Researcher: The target is the ESX-1 secretion-associated protein from an Actinophytocola species.

Target sequence: MSPNLGVEIQSLREDAKVWDQAASDIAEPKRAVSGLTVNGGQDVTGMGERMGVDQTYERARRKVEELLGQGQEYLGVLADTLIAVANDYQAREQGSERGFRALDGELEGN

Starting minibinder: LEKNFKELADYFYWFARIVRELEDRQKKVRKIMKRRERKSKDKEDKREEQEMLDEIDENYDEIMDDQDDGKDLLKDEQKILKEIMKKYEKKK

This is the structural model for those sequences.
């Protein structure tokens, strides 16, 4: 097939590693965000403006943690999909080569 | 509290920078897959290749939507916190 196909397959596999590494790199920041809770203590009956500020911050913290987790998941899916694409391209090329080799082998293997 | 919010924002913007650094790779992947789709002569192969490209685009778009959501969230929360602090100072 095209002489560039092997290079393209390798490029897809290398990019998959980069995206997978990015997904793995999110774990530490996500854990750090989980620990950034305010020391005001959560009290259902909280009092005053300080409790309102704490609740507003905690809502933002939980959302950022959620977005990091979603990003980690999406990057993982992207990496897996790139590997599937690379495998698919390789399988289609090997199928064509196998067909030619099988025919040649029957002629020679007599 | 301000320290916690600053640190929280720093982690989110670190994530946004990572995603931005991946943008060139996403564009490269898209070019490779579109080139292969155009070279495919089998209608079913073209459909399958388009489906995989659509999946990649969908996941990437979801990351970008989350980035926009996070930026808006952080701006809104910063504005709310500033308003609360401003009112507290005026009561003195």
């Amino acid at each position: 097939m095209s002489p560039n196909l092997g290079v393209e397959i390798q490029s897809l596999r290398e990019d998959a590693k980069v995206w997978d590494q990015a997904a793995s790199d999110i774990a530490e920041p996500k854990r750090a965000v989980s620990g950034l809770t305010v020391n005001g203590g959560q009290d259902v009956t909280g009092m005053g403006e300080r409790m309102g500020v704490d609740q507003t911050y905690e809502r933002a913290r939980r959302k950022v943690e959620e977005l990091l987790g979603q990003g980690q998941e999406y990057l993982g899916v992207l990496a897996d999909t790139l590997i599937a694409v690379a495998n698919d391209y390789q399988a289609r090329e090997q199928g064509s080569e196998r067909g030619f080799r099988a025919l040649d082998g029957e002629l020679e293997g007599n | 509290l301000e320290k916690n919010f600053k640190e929280l924002a720093d982690y989110f913007y670190w994530f946004a920078r990572i995603v931005r650094e991946l943008e060139d790779r996403q564009k490269k992947v898209r070019k490779i897959m579109k080139r292969r789709e155009r070279k495919s002569k089998d209608k079913e192969d073209k459909r399958e290749e388009q489906e995989m490209l659509d999946e990649i685009d969908e996941n990437y778009d979801e990351i970008m939507d989350d980035q926009d959501d996070g930026k808006d969230l952080l701006k809104d929360e910063q504005k709310i916190l500033k308003e609360i602090m401003k009112k507290y100072e005026k009561k003195k």

Modeller: All structures here are computed, and each change in binding reflects how a prediction rates the variant's interface, not a measurement.

Researcher: What does D45E do in the binder?

Modeller: Predicted affinity is about the same. Like aspartate, the longer glutamate lies against target R92 and forms a salt bridge with it. Nearby, binder E48 loses its bridge to that arginine, while binder E49 gains a hydrogen bond to target Y89. The starting design remains the current lead.

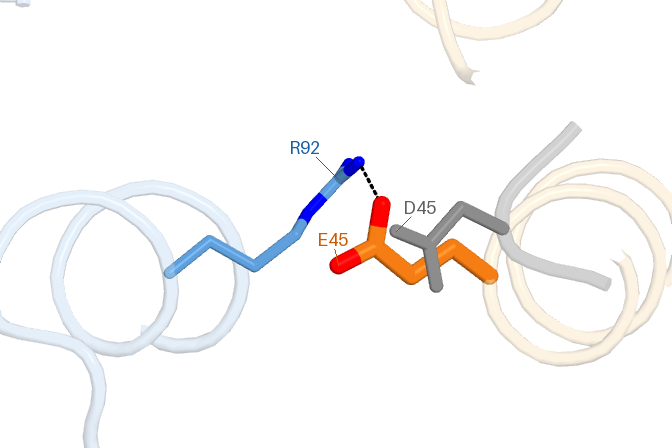
D45E beside target R92, with the old side chain in gray, the new one in orange and target residues in blue. In every panel, a dashed line is a polar contact in that particular model; only those that persist from model to model count as bonds in the text.

Researcher: And N4K, early in the binder's first helix?

Modeller: It comes out level in the prediction. The backbone hydrogen bond moves from target L36 to T37, and the contact with target Y57 stays. Lysine adds a salt bridge with target D43, but may gain little from it because water competes for charged groups. The substitution is not kept.

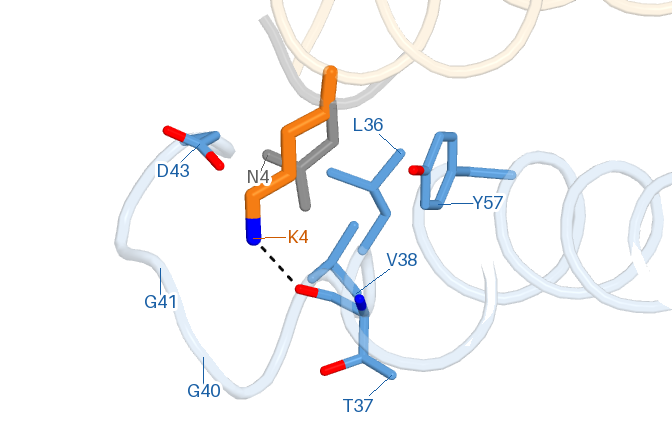
N4K with target L36, T37, D43 and Y57.

Researcher: What about Y88E, near the end of the second helix?

Modeller: That is expected to help. The tyrosine only grazes target E49, whereas glutamate forms a salt bridge with target R50. A poorly engaged ring gives way to a complementary charge, which plausibly explains the gain. Elsewhere, binder E77 picks up target Y57 and binder L81 loses target V53. This variant becomes the current lead.

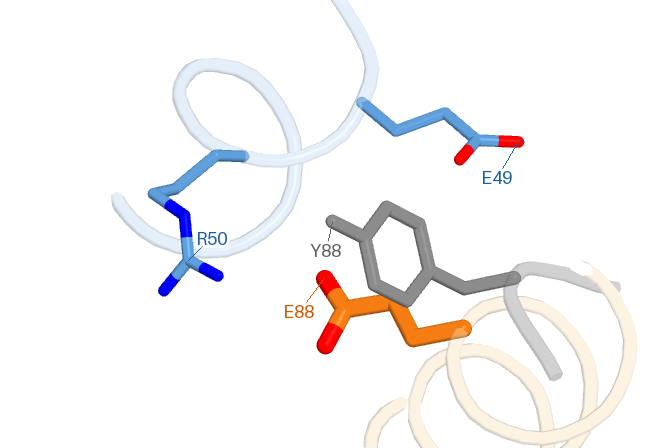
Y88E with target E49 and R50.

Researcher: How does D76E+E77M compare with that?

Modeller: It is a poorer predicted binder. In the second helix, E76 reaches target T56, where aspartate has no lasting contact. M77 rests against target V53, T56 and Y57, but gives up glutamate's hydrogen bonds to T56 and the Y57 backbone. Contacts farther away are both gained and lost, so neither substitution can be singled out. Both are dropped.

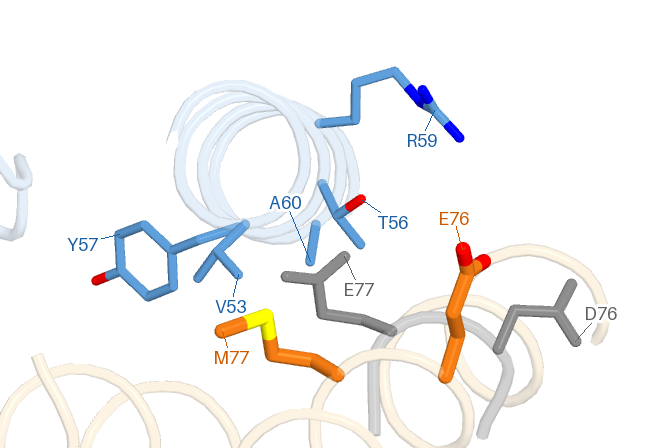
D76E+E77M with target V53, T56 and Y57.

Researcher: What happens with I63V, midway along the second helix?

Modeller: Predicted affinity is lower. Isoleucine touches target Y74 and L75, while valine, one carbon shorter, keeps only Y74. Losing the nonpolar contact with L75 may be the cost, even though binder I80 gains target T56. Isoleucine stays.

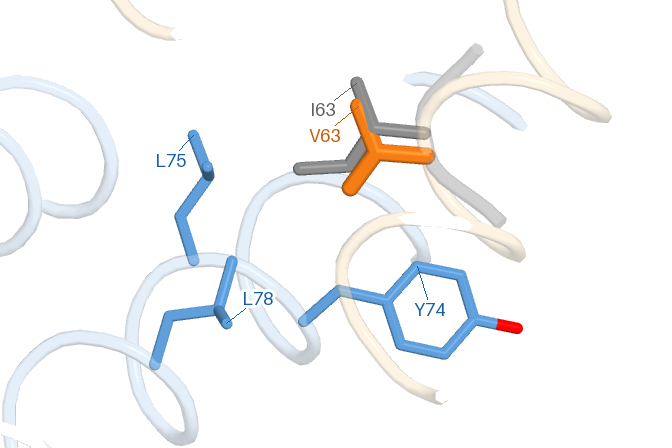
I63V with target Y74, L75 and L78.

Researcher: And E77M+I84Y, both in the second helix?

Modeller: The pair comes out ahead in the prediction. M77 again loses glutamate's hydrogen bonds while staying against target T56 and Y57. At binder position 84, isoleucine touches only target V53, but tyrosine spreads across V44, M47, G48, M51 and V53 and hydrogen-bonds to the T45 backbone. A broad ring with a polar tip suits such a nonpolar patch with an accessible backbone. That suggests the tyrosine matters, although no variant isolates it. Both substitutions enter the current lead.

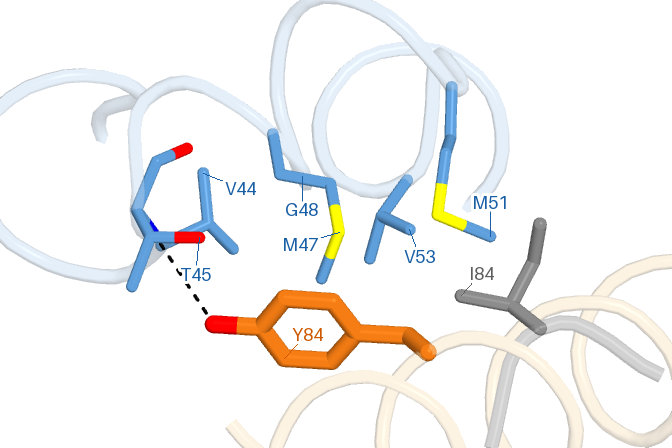
I84Y with target V44, T45, M47, G48, M51 and V53.

Researcher: What does the charge reversal E49K do?

Modeller: It gives a better predicted binder. Early in the second helix, the glutamate touches and hydrogen-bonds to target Y89. Lysine gives up that bond, lays its chain along target V85 and Y89, and forms a salt bridge with target D88. It also comes close to the like-charged target R92, but binder D42 now pairs with that arginine. The new pairings and packing appear to outweigh the repulsion, and E49K is carried forward.

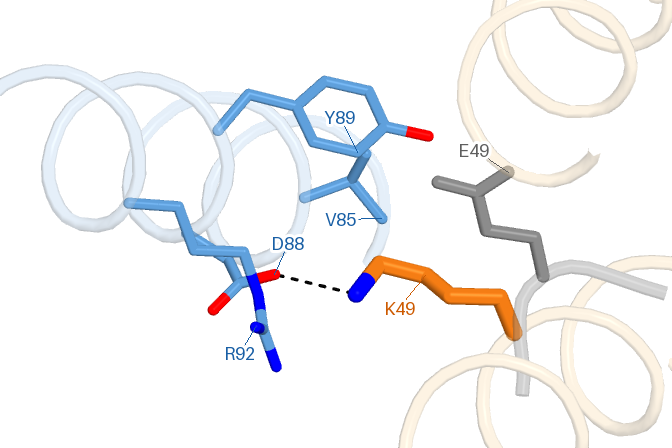
E49K with target V85, D88, Y89 and R92.

Researcher: How about L22N+M33L in the first helix?

Modeller: Together they are expected to hurt. Binder L22 sits against target W19 and L75, and the polar asparagine retains only W19. At binder position 33, leucine touches target T81 instead of methionine's partner, V85. Several first-helix contacts disappear while the second helix gains others. Poorer nonpolar packing along the first helix is a plausible cause, but the substitutions' effects cannot be separated. Neither is kept.

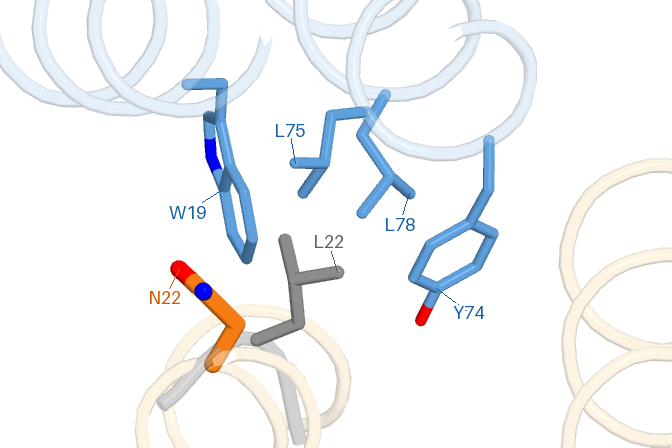
L22N with target W19, Y74, L75 and L78.

Researcher: And K91N, at the binder's C-terminal end?

Modeller: The prediction is essentially unchanged. Lysine merely brushes target T45 and M47, and asparagine brushes M47 alone, so there seems to be little at stake. The current lead keeps its lysine.

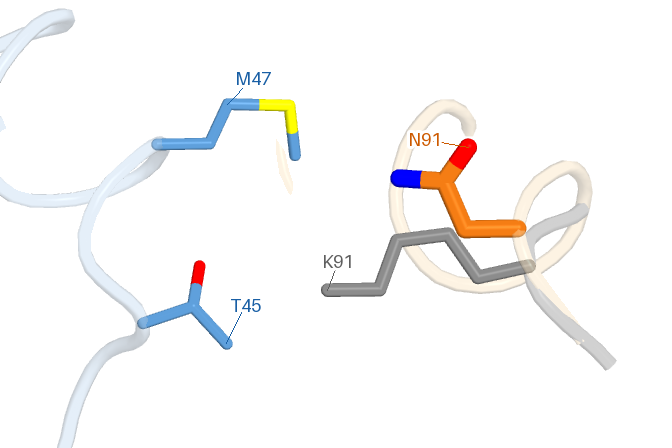
K91N with target T45 and M47.

Researcher: What does I63V do in the current lead?

Modeller: This time predicted affinity is about the same. Isoleucine now touches target Q70 and Y74, and valine keeps Y74. The earlier variant lost the nonpolar L75, whereas this one loses the polar Q70, which may matter less. The cost of a substitution can depend on the design around it. I63 is retained.

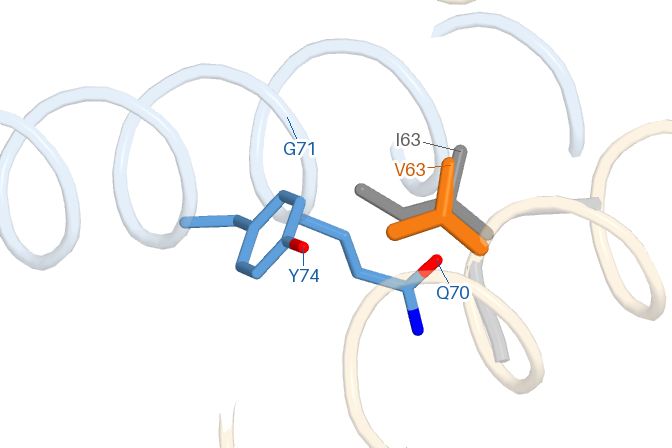
I63V with target Q70, G71 and Y74.

Researcher: What about L1K, at the N-terminus?

Modeller: It comes out behind in the prediction. Leucine nestles against target V38 and Y57, while lysine finds no stable partner. Binder F5 also loses its contact with Y57. Even at the end of the chain, leucine seems to complete a hydrophobic cluster that a charged side chain does not suit. L1 stays.

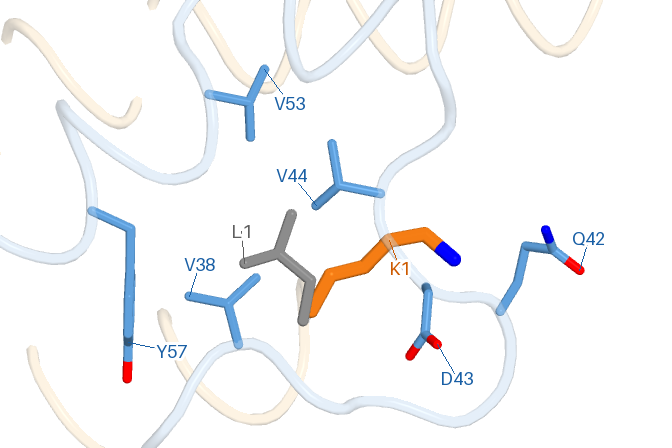
L1K with target V38, V53 and Y57.

Researcher: And K87L, late in the second helix?

Modeller: It is expected neither to help nor to hurt. Both side chains lie against target M47 and M51. Lysine's hydrocarbon stem probably supplies the nonpolar contact that leucine offers here, and the current lead is unchanged.

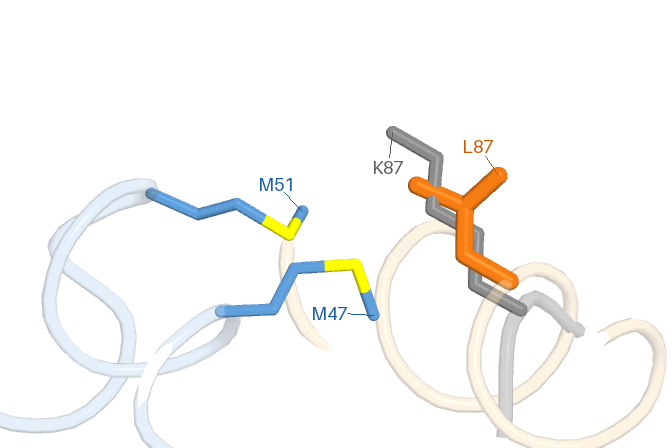
K87L with target M47 and M51.

Researcher: How does D45Y fare?

Modeller: It is a comparable predicted binder. Tyrosine still rests on target R92. It loses aspartate's salt bridge there, but also removes a negative charge close to target D88. Meanwhile binder K49 loses contact with target V85 and Y89 and moves away from R92. Lost attractions and relieved repulsions may roughly cancel. D45 stays.

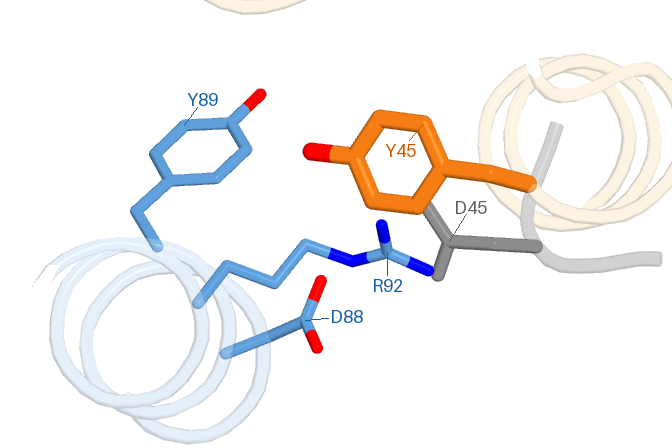
D45Y with target D88, Y89 and R92.

Researcher: What about N4K+D66N, one in each helix?

Modeller: The pair leaves predicted affinity about where it is. K4 keeps asparagine's contacts with target T37 and Y57, touches L36 and again bridges to D43. Binder N66 trades a salt bridge with target K63 for a hydrogen bond, stays against L67, keeps the hydrogen bond to Q70 and escapes the like charge of target E66. Binder D42 loses its bridge to target R92. These exchanges may balance out, and neither substitution is adopted.

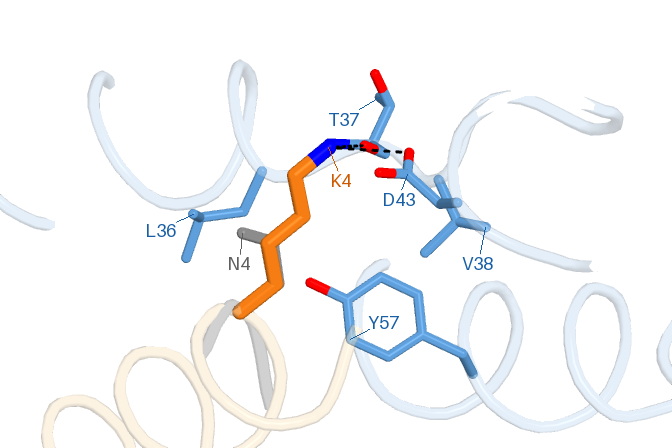
N4K with target L36, T37, D43 and Y57.

Researcher: And M33Q, in the first helix?

Modeller: Predicted affinity is far lower. Methionine sits against target V85. With glutamine, the binder is modelled in a different pose, where the new side chain only skims target R92. The two residues are similar in size, so the polar amide may be unsuited to this nonpolar spot. Because the whole pose changes, though, the local contacts cannot fully explain the drop. M33 stays.

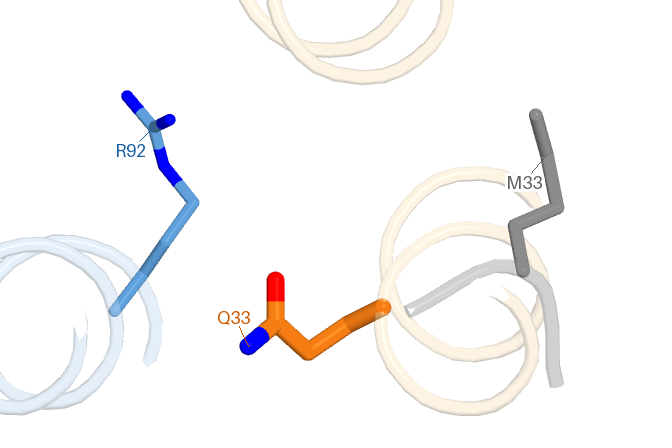
M33Q with target R92, the old binder overlaid on the new pose.

Researcher: What does F12Q+M77I do?

Modeller: It makes a poorer predicted binder. In the first helix, F12 presses against target V64 and L67, which glutamine hardly reaches. I77 keeps methionine's partners, target T56 and Y57, although binder F5 loses Y57 and binder N4 gains a backbone hydrogen bond to target L36. The missing aromatic packing is the most visible explanation, but the isoleucine could contribute too. Both substitutions are set aside.

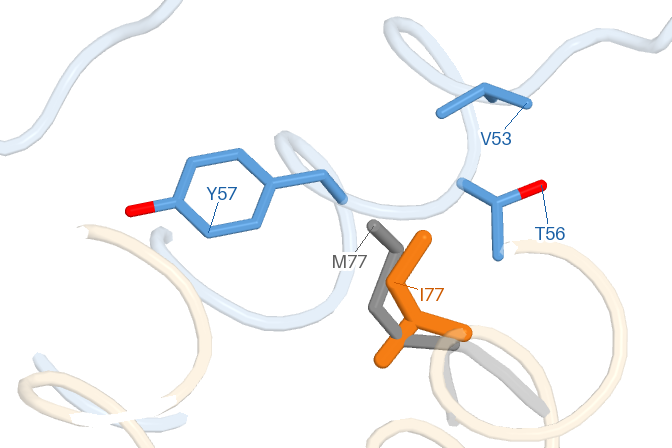
M77I with target V53, T56 and Y57.

Researcher: And I32V+Y84G?

Modeller: That comes out far behind in the prediction. In the first helix, V32 keeps target E8 but loses isoleucine's contact with L12. Glycine at binder position 84 gives up all of tyrosine's packing and its backbone hydrogen bond. Binder I80 and E83 also lose target M51, and binder K87 loses M47 while gaining a salt bridge with target E49. Emptying this patch probably matters, and glycine also tends to destabilize helices, but the valine's share is unknown. Neither is kept.

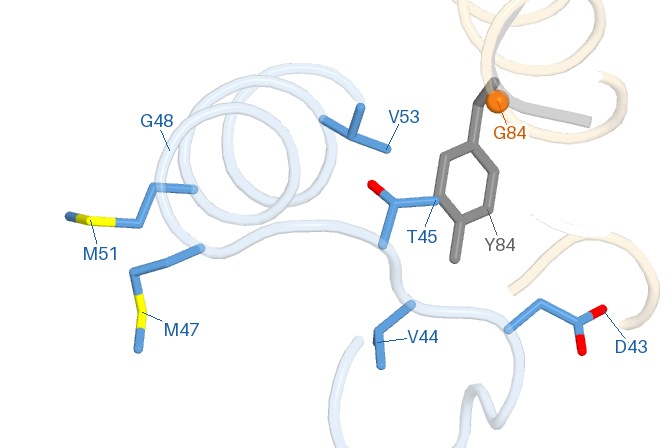
Y84G with target V44, T45, M47, G48, M51 and V53.

Researcher: Which design is best overall?

Modeller: The one carrying E49K+E77M+I84Y+Y88E, a far better predicted binder than the start, with a confidently modelled interface. In that model, binder E88 contacts target T45 and M47 and hydrogen-bonds to T45, in place of its earlier salt bridge with R50.

Final sequence: LEKNFKELADYFYWFARIVRELEDRQKKVRKIMKRRERKSKDKEDKREKQEMLDEIDENYDEIMDDQDDGKDLLKDMQKILKEYMKKEEKKK

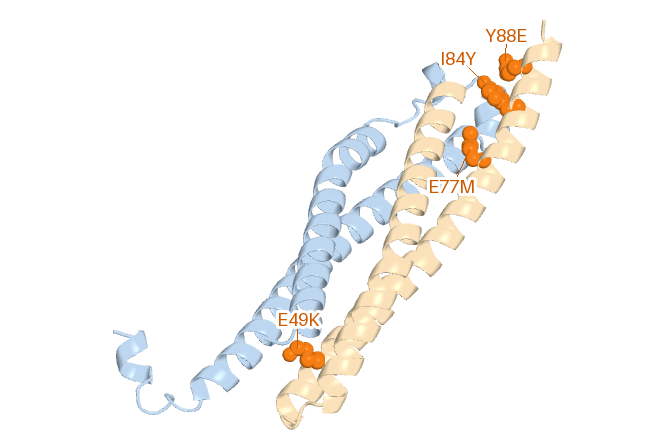
The final complex, with the target in pale blue, the binder in pale orange and side chains that differ from the start as orange spheres.

Researcher: So what does this target want from a binder?

Modeller: The predictions favor a long hydrophobic contact with well-placed charges along its edges. Single substitutions support nonpolar side chains at binder position 1, against target V38 and Y57, and position 33, against target V85. Paired substitutions suggest an aromatic at 12 for target V64 and L67, nonpolar residues at 22 and 32, and tyrosine at 84 to cover the patch around target M47, M51 and V53. Binder L8, Y11, W14 and F15 also pack broadly, but no variant tests them.

Among charges, the predictions favor lysine at binder position 49, facing target D88, and glutamate at 88. Binder positions 4, 45, 87 and 91 tolerate the replacements tried, and an extra salt bridge does not always raise predicted affinity. Isoleucine is the safer choice at 63, while methionine at 77 appears in both a gain and a loss, leaving its own value unsettled. The changes to avoid, by these predictions, are putting polar or charged groups into the nonpolar contacts and stripping away the large side chain at binder position 84.